# Recognizing a Strand Surface with Acidic Borders: A Nanobody Against a SnoaL-like Protein

A surface built of β-strands and their connecting loops posed a mixed chemical problem. Aromatic and aliphatic side chains lay among hydroxyl groups and carboxylates, so a partner had to cover nonpolar patches while compensating any polar group that it stripped of water. The surface belonged to a bacterial SnoaL-like domain-containing protein, and the binder was a nanobody of 123 residues. All structures and binding outcomes described here were computed from models of the two proteins together, and none was measured.

Target sequence: MSLSKNHNIINNNTQIPLPIKLFVDFTNASDSKSFIDLFTEDAYLEDWGRTYLGREGASSWNQTDNIGQNSHFEIKSFKTNNQPDSYVLTVKVSGNGYNGTGDIAFTLKGNQIASMVIS

Starting nanobody: EVQLVESGGGLVQAGGSLRLFCAASGFTFSNYNDSWLRQAPGKRREWVALIKSDGSTIYADSVKDRFTISRDNAKNTVSLQMNSLKPEDTAIYFCARIVLLNVGSPGIGYTYWGQGTQVTVSS

Predicted structure:
């Protein structure tokens, strides 16, 4: 008698890559300096069509839409994509700005965030 | 295969002008932003200018009103007109294309890089 195999291979790396985990942890800790260091020098950020470039852009977004709005993230789910170094984090956000559940798409380069897109 | 090739770099005196060109080939995506970045010796790579798919432009404060990014979709080229050059503009200039892939919601951005072209501004 053969056992039924689950052909839907769940990526055992459902572990959240460290830069994405720290994205959440530094936001929740209101640690803006450490938060900005998560991004590559040439990172690309987009939030509902608004474009933020480099670490300067990450700092601006962080002030206007993230830690500056006292955002707090609760992780709801995490998945990989069929694209290289590409991930989607689903978070419930609370704070003085956006409140609700949404998806954040990340790409990584080494230990840093190369892109972040919210749409 | 995708390719970005920069040209037009060189040596120029302060106050002078230079035009960089970037030829793109092999891309099949239709939603992308094109950009120029630069890296001076011992400095971080920084964004200089970006032209979005809708034609709107963004410039670093340090180059605003001196540099102009433009794109010729028919020739699949991106250019950077650099006027009133200063010694601090000395850097390797990179062309980059940010392709926005809609893999689920939200989309995902990937950046493709050229090899860079040297610009040297002498006083």
């Amino acid at each position: 008698m053969s056992l039924s195999k689950n052909h839907n291979i769940i990526n055992n790396n459902t572990q959240i890559p460290l830069p994405i985990k720290l994205f959440v942890d530094f936001t929740n800790a209101s640690d803006s300096k450490s938060f900005i260091d998560l991004f590559t020098e040439d990172a690309y950020l987009e939030d509902w069509g608004r474009t933020y470039l480099g670490r300067e852009g990450a700092s601006s977004w962080n002030q206007t839409d993230n830690i500056g709005q006292n955002s707090h993230f609760e992780i709801k789910s995490f998945k990989t994509n069929n694209q290289p170094d590409s991930y989607v984090l689903t978070v419930k956000v609370s704070g003085n700005g956006y409140n609700g559940t949404g998806d954040i798409a990340f790409t990584l380069k080494g230990n840093q965030i190369a892109s972040m897109v919210i749409s | 295969e995708v390719q970005l090739v920069e040209s037009g770099g060189g040596l120029v005196q302060a106050g002078g002008s230079l035009r960089l060109f970037c030829a793109a080939s092999g891309f099949t995506f239709s939603n992308y932003n094109d950009s120029w970045l630069r890296q001076a010796p011992g400095k971080r790579r920084e964004w200089v200018a970006l032209i979005k798919s809708d034609g709107s432009t963004i410039y670093a404060d340090s180059v605003k009103d001196r540099f102009t990014i433009s794109r010729d979709n028919a020739k699949n080229t991106v250019s950077l007109q650099m006027n009133s050059l200063k010694p601090e503009d000395t850097a390797i200039y990179f062309c980059a294309r940010i392709v926005l892939l809609n893999v689920g919601s939200p989309g995902i951005g990937y950046t493709y890089w050229g090899q860079g072209t040297q610009v040297t501004v002498s006083s």

Residues were numbered sequentially along each chain, not by an antibody scheme. In the starting model, the binder's Trp47, Leu50, Ile58 and Ile98 covered a patch around target Tyr44, Thr51 and Leu53. Its framework residues Arg44 and Arg45 paired with target Glu41 and Asp42, and its CDR3 loop lay along the neighboring strands. Each step ranked one substitution against the template, meaning the best design up to that point.

## The Asp42 loop and the adjoining nonpolar patch

The first step was Thr111Arg, in CDR3, where the threonine had no steady contact with the target. Assessed against the starting design, the variant gave a predicted gain in affinity and became the template. Arg111 formed a salt bridge with target Asp42 and hydrogen bonds to the backbone of Asp42 and Ala114. The long side chain probably carried its charge and hydrogen-bond donors to acceptors beyond the reach of threonine.

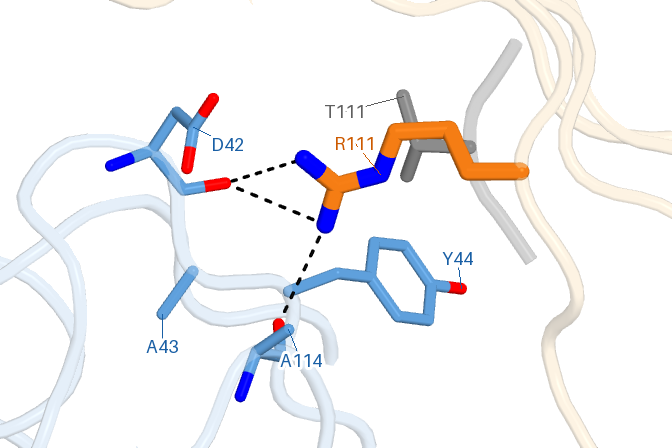
Thr111Arg is shown with the old side chain in gray, the new one in orange, and target Asp42, Ala43, Tyr44 and Ala114 in blue. These views use one predicted model apiece and draw its polar contacts as dashes; the text follows the consensus of the predictions, so the two can differ.

Leu50Phe altered a CDR2 residue that rested against target Tyr44 and Leu53. The substitution was predicted to render the binder far less potent at binding, and Leu50 was kept. No reliable arrangement of the complex emerged, so new contacts could not be assigned. A larger, rigid ring may not have fitted the space that leucine occupied.

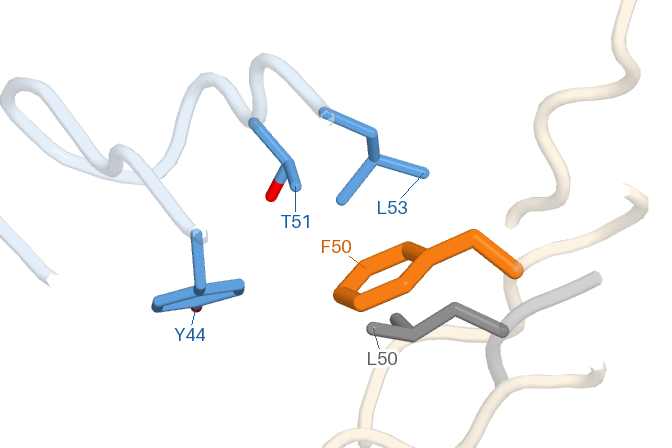
Leu50Phe is shown beside target Tyr44, Thr51 and Leu53.

Arg111Lys exchanged the arginine that engaged target Asp42 and Ala114 for another cation. The variant showed sharply reduced binding in the prediction and was set aside. Its position on the target was uncertain. Since the charge was conserved, the result suggested a need for arginine's reach or its flat guanidinium group, which can address several acceptors at once.

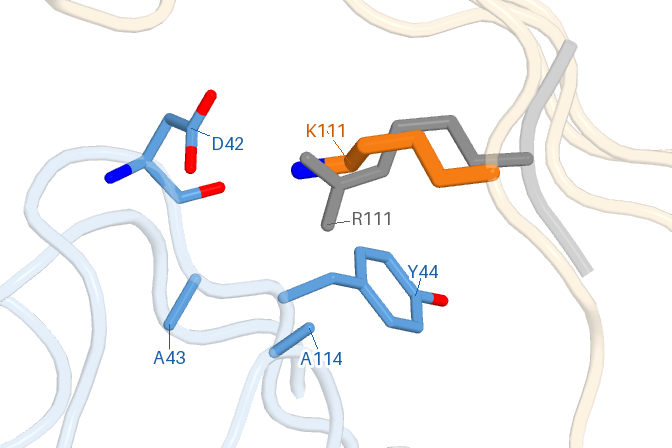
Arg111Lys is shown with target Asp42, Ala43, Tyr44 and Ala114.

## The strands bearing Tyr44, Ser115 and Val117

Gly109Asn added a side chain in CDR3, where glycine only grazed target Thr107, Ser115 and Val117. Modeling suggested that the binder retained about the same affinity, and the template stood. Asn109 made a hydrogen bond to Ser115 and lay against Val117, but the cost of dehydrating its amide may have offset those contacts.

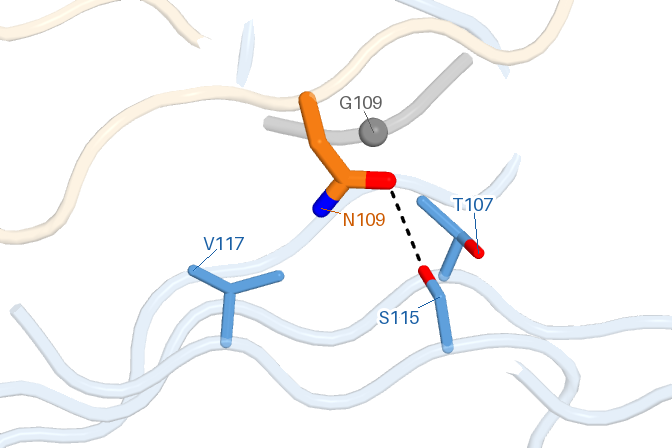
Gly109Asn is shown with target Thr107, Ser115 and Val117.

Asn33Asp changed a CDR1 residue that was hydrogen-bonded to target Tyr44. Set against the template, the variant gave a large computed loss in affinity and was dropped. The complex could not be modeled with confidence. Aspartate has nearly the shape of asparagine, so the likelier causes were the missing amide donor or a new negative charge near target Glu46.

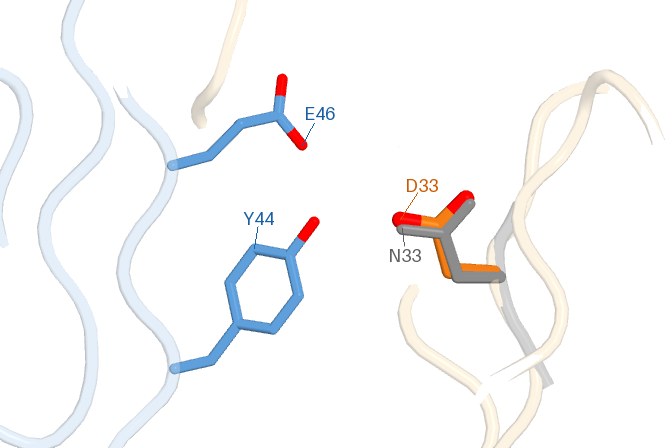
Asn33Asp is laid onto the template's pose beside target Tyr44 and Glu46.

Gly109Ser returned to the glycine that skimmed target Thr107, Ser115 and Val117. The variant showed essentially unchanged predicted binding and was not adopted. Serine made only glancing contact with Ser115 and Val117, and the salt bridge between binder Arg44 and target Glu41 disappeared. So small a side chain apparently covered little additional surface.

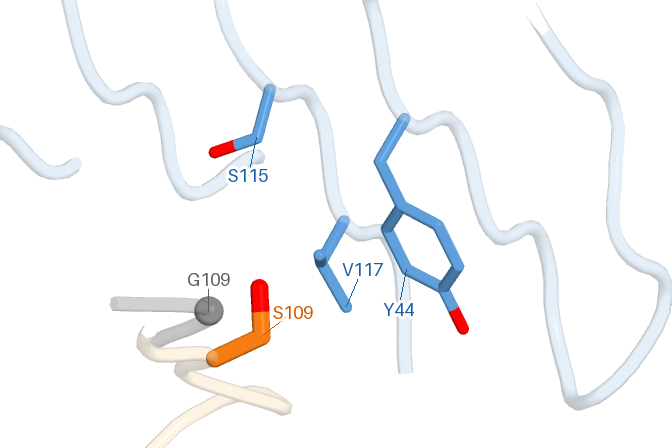
Gly109Ser is shown with target Tyr44, Ser115 and Val117.

Gly109Ile placed a branched hydrocarbon at the same lightly engaged position. Modeling suggested that the binder gained affinity, and the substitution joined Arg111 in the template. Ile109 nestled against target Tyr44, Ser115 and Val117, while binder Tyr110 acquired a hydrogen bond to target Gln83. Because asparagine and serine had been merely tolerated, the benefit probably came from burying nonpolar surface between Tyr44 and Val117.

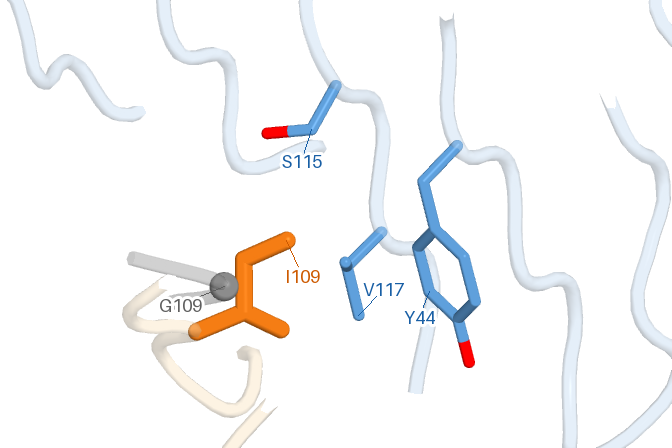
Gly109Ile is shown with target Tyr44, Ser115 and Val117.

## CDR3 between Glu46 and Gln83

Leu100Arg replaced a CDR3 leucine that made only marginal contact with target Tyr44 and Glu46. The substitution was predicted to make the binder more potent at binding, and it was carried forward. Arg100 formed a salt bridge with Glu46. A cation plausibly suited this spot because it offered the carboxylate a partner, which leucine could not.

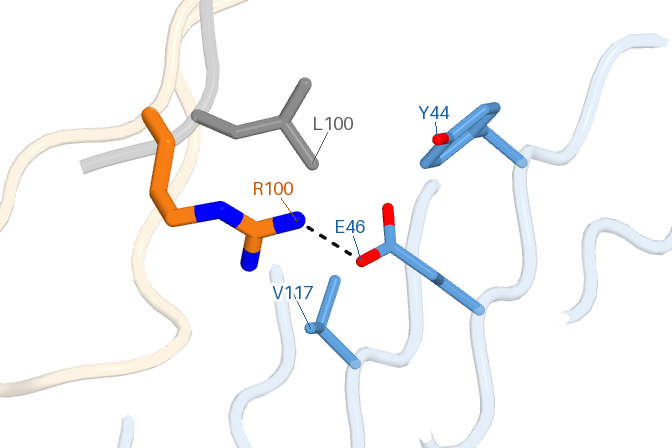
Leu100Arg is shown with target Tyr44, Glu46 and Val117.

Tyr110Arg changed a CDR3 tyrosine that, in the model of the current template, only brushed target Gln83. The variant showed greatly reduced predicted binding, and the tyrosine stayed. Arg110 found no steady partner, although binder Ile108 regained contact with target Asn81 and binder Arg111 recovered its salt bridge to Asp42, which had lapsed in the template. These contacts did not explain the loss, though the ring may have helped to support the loop.

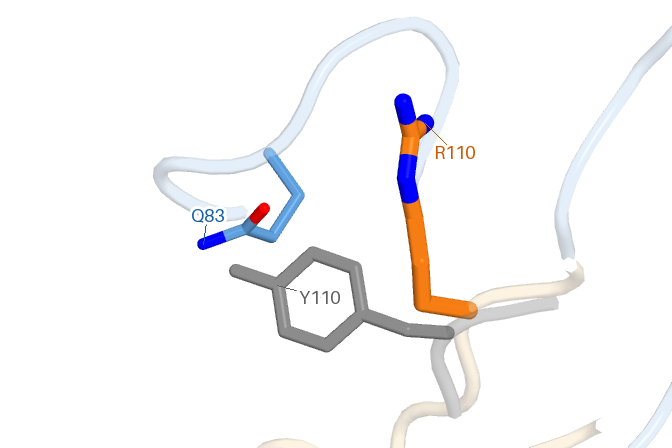
Tyr110Arg is shown beside target Gln83.

## CDR3 across the strands bearing Val88 and Ala105

Gly107Arg put a long, charged side chain on a CDR3 glycine that lightly touched target Ala105, Val117 and Ser119. Modeling suggested that the binder lost much of its affinity, so the template was retained. No dependable binding geometry was obtained. The loop may have passed too close to the strands to admit arginine, or needed backbone angles that favor glycine.

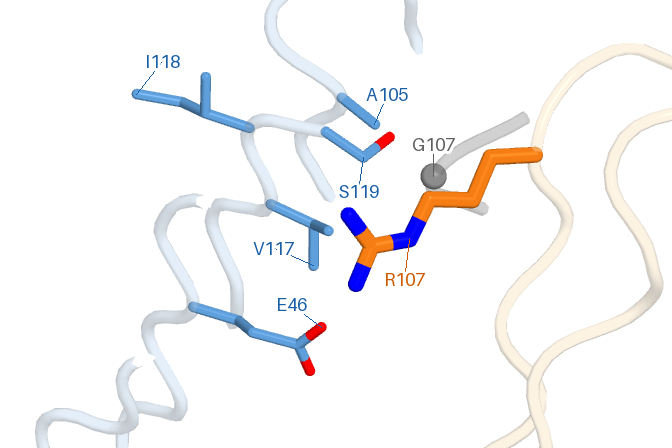
Gly107Arg is laid onto the template's pose near target Glu46, Ala105, Val117 and Ser119.

Ile108Val shortened the next CDR3 residue, which leaned on target Val88. Compared with the template, the variant gave a predicted loss in affinity and was not kept. Valine no longer rested on Val88 and made only faint contact with target Asn81 and Ser86. The extra carbon of isoleucine seemed to supply the reach for that nonpolar contact.

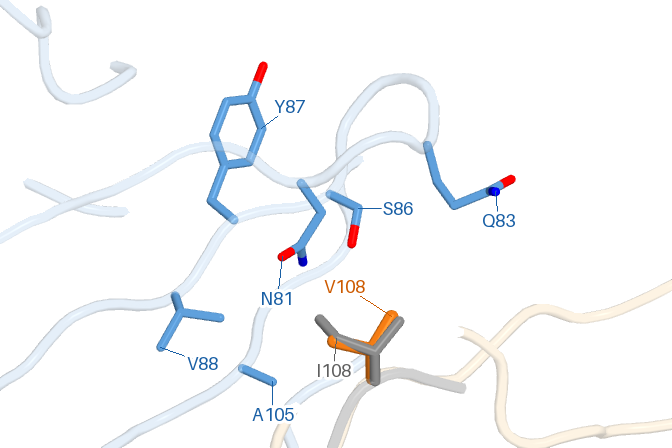
Ile108Val is shown among target residues including Asn81, Ser86 and Val88.

## CDR3 at the acidic border and over the sheet

Arg111Phe substituted an aromatic ring for the arginine, which in this template donated a hydrogen bond to the backbone of target Asp42. The substitution was expected to leave the binder less potent at binding, and Arg111 remained. Phe111 settled against target Tyr44, while binder Trp47 lost its packing against target Ala43. The new nonpolar contact apparently did not replace arginine's polar one, although the ring fared less badly than lysine had in an earlier template.

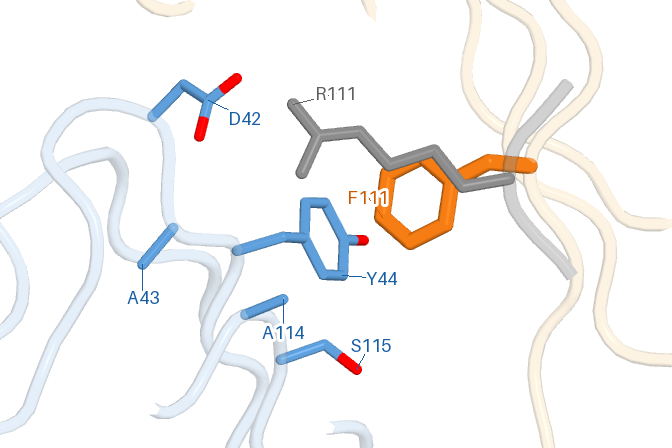
Arg111Phe is shown with target Asp42, Ala43, Tyr44, Ala114 and Ser115.

Gly107Leu introduced an uncharged side chain at the glycine bordering target Ala105, Val117 and Ser119. The variant showed much weaker computed binding and was discarded. It could not be placed on the target with any certainty. As leucine and arginine had fared alike, crowding or backbone strain was a likelier cause than charge.

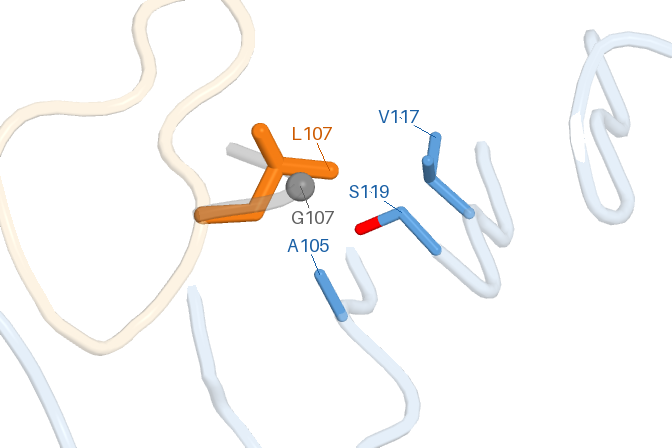
Gly107Leu is laid onto the template's pose near target Ala105, Val117 and Ser119.

Ser105Gly removed a small CDR3 side chain that had only slight contact with target Lys79 and Val88. Modeling suggested a steep fall in affinity, and the serine was kept. The variant yielded no trustworthy complex, and the serine's sparse contacts did not account for so large an effect. Glycine may have made the loop too flexible to hold its binding shape.

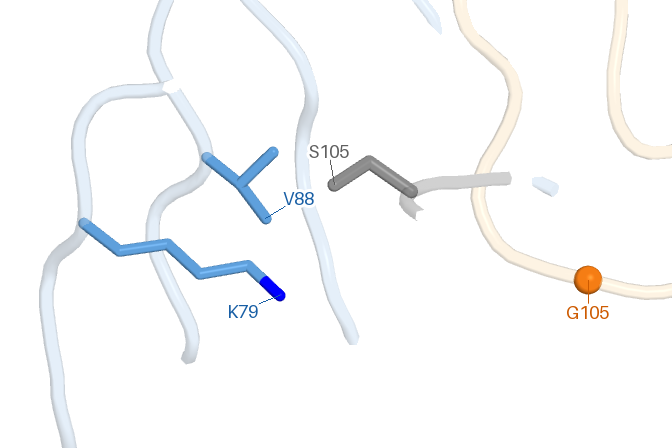
Ser105Gly is shown with target Lys79 and Val88.

Arg100Tyr replaced the CDR3 arginine paired with target Glu46 by a neutral aromatic residue. Judged against the template, the variant gave a large predicted loss in affinity and was not adopted. Its binding mode remained unresolved. Tyrosine, like the original leucine, could not form a salt bridge, and its ring may also have been hard to accommodate.

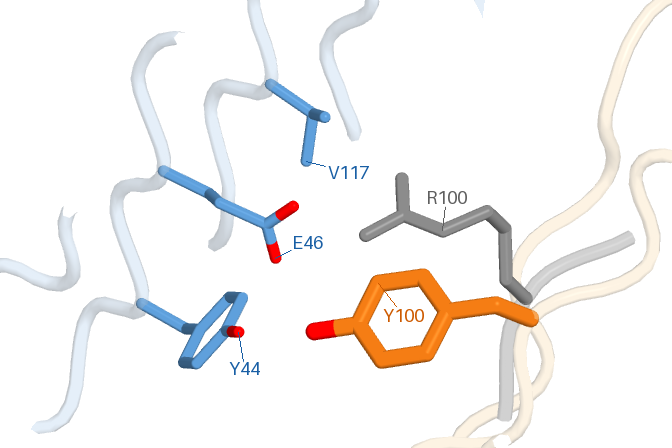
Arg100Tyr is laid onto the template's pose near target Tyr44, Glu46 and Val117.

## The interface as a whole

The highest-ranked design in the series was Leu100Arg/Gly109Ile/Thr111Arg. It was predicted to bind far better than the starting nanobody, and its interface was modeled with confidence.

Final nanobody: EVQLVESGGGLVQAGGSLRLFCAASGFTFSNYNDSWLRQAPGKRREWVALIKSDGSTIYADSVKDRFTISRDNAKNTVSLQMNSLKPEDTAIYFCARIVRLNVGSPGIIYRYWGQGTQVTVSS

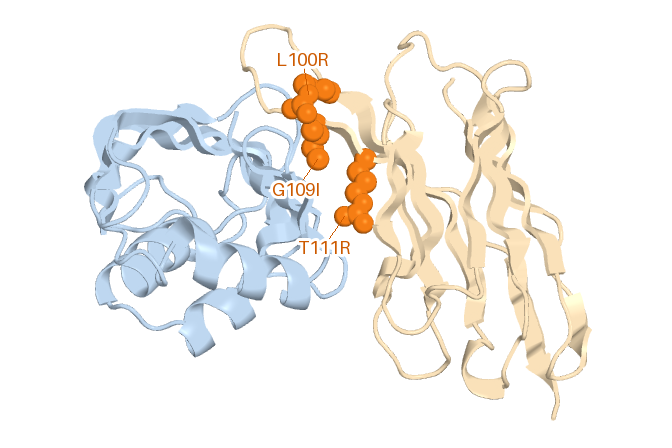
The whole final complex is shown with the target in pale blue, the binder in pale orange, and the Leu100Arg/Gly109Ile/Thr111Arg side chains as orange spheres.

The predictions favored a binder that surrounded target Tyr44 with fitted nonpolar side chains and met the acidic border with arginine. Binder Leu50 and Ile109 served the first role, alongside the untested Trp47 and Ile98, while Asn33 offered Tyr44 a neutral hydrogen-bonding partner and Ile108 reached target Val88. At the border, binder Arg100 paired with target Glu46, and Arg111 bonded to the backbone of target Asp42, with a salt bridge in only some models.

The predictions also favored keeping binder Ser105, Gly107 and Tyr110, whose light contacts understated their apparent importance. They disfavored bulk at position 107, phenylalanine at 50, a carboxylate at 33, a shorter chain at 108, and every replacement tried for the arginines at 100 and 111. Positive charge alone was not enough: arginine improved predicted binding only where it found a specific partner on the target.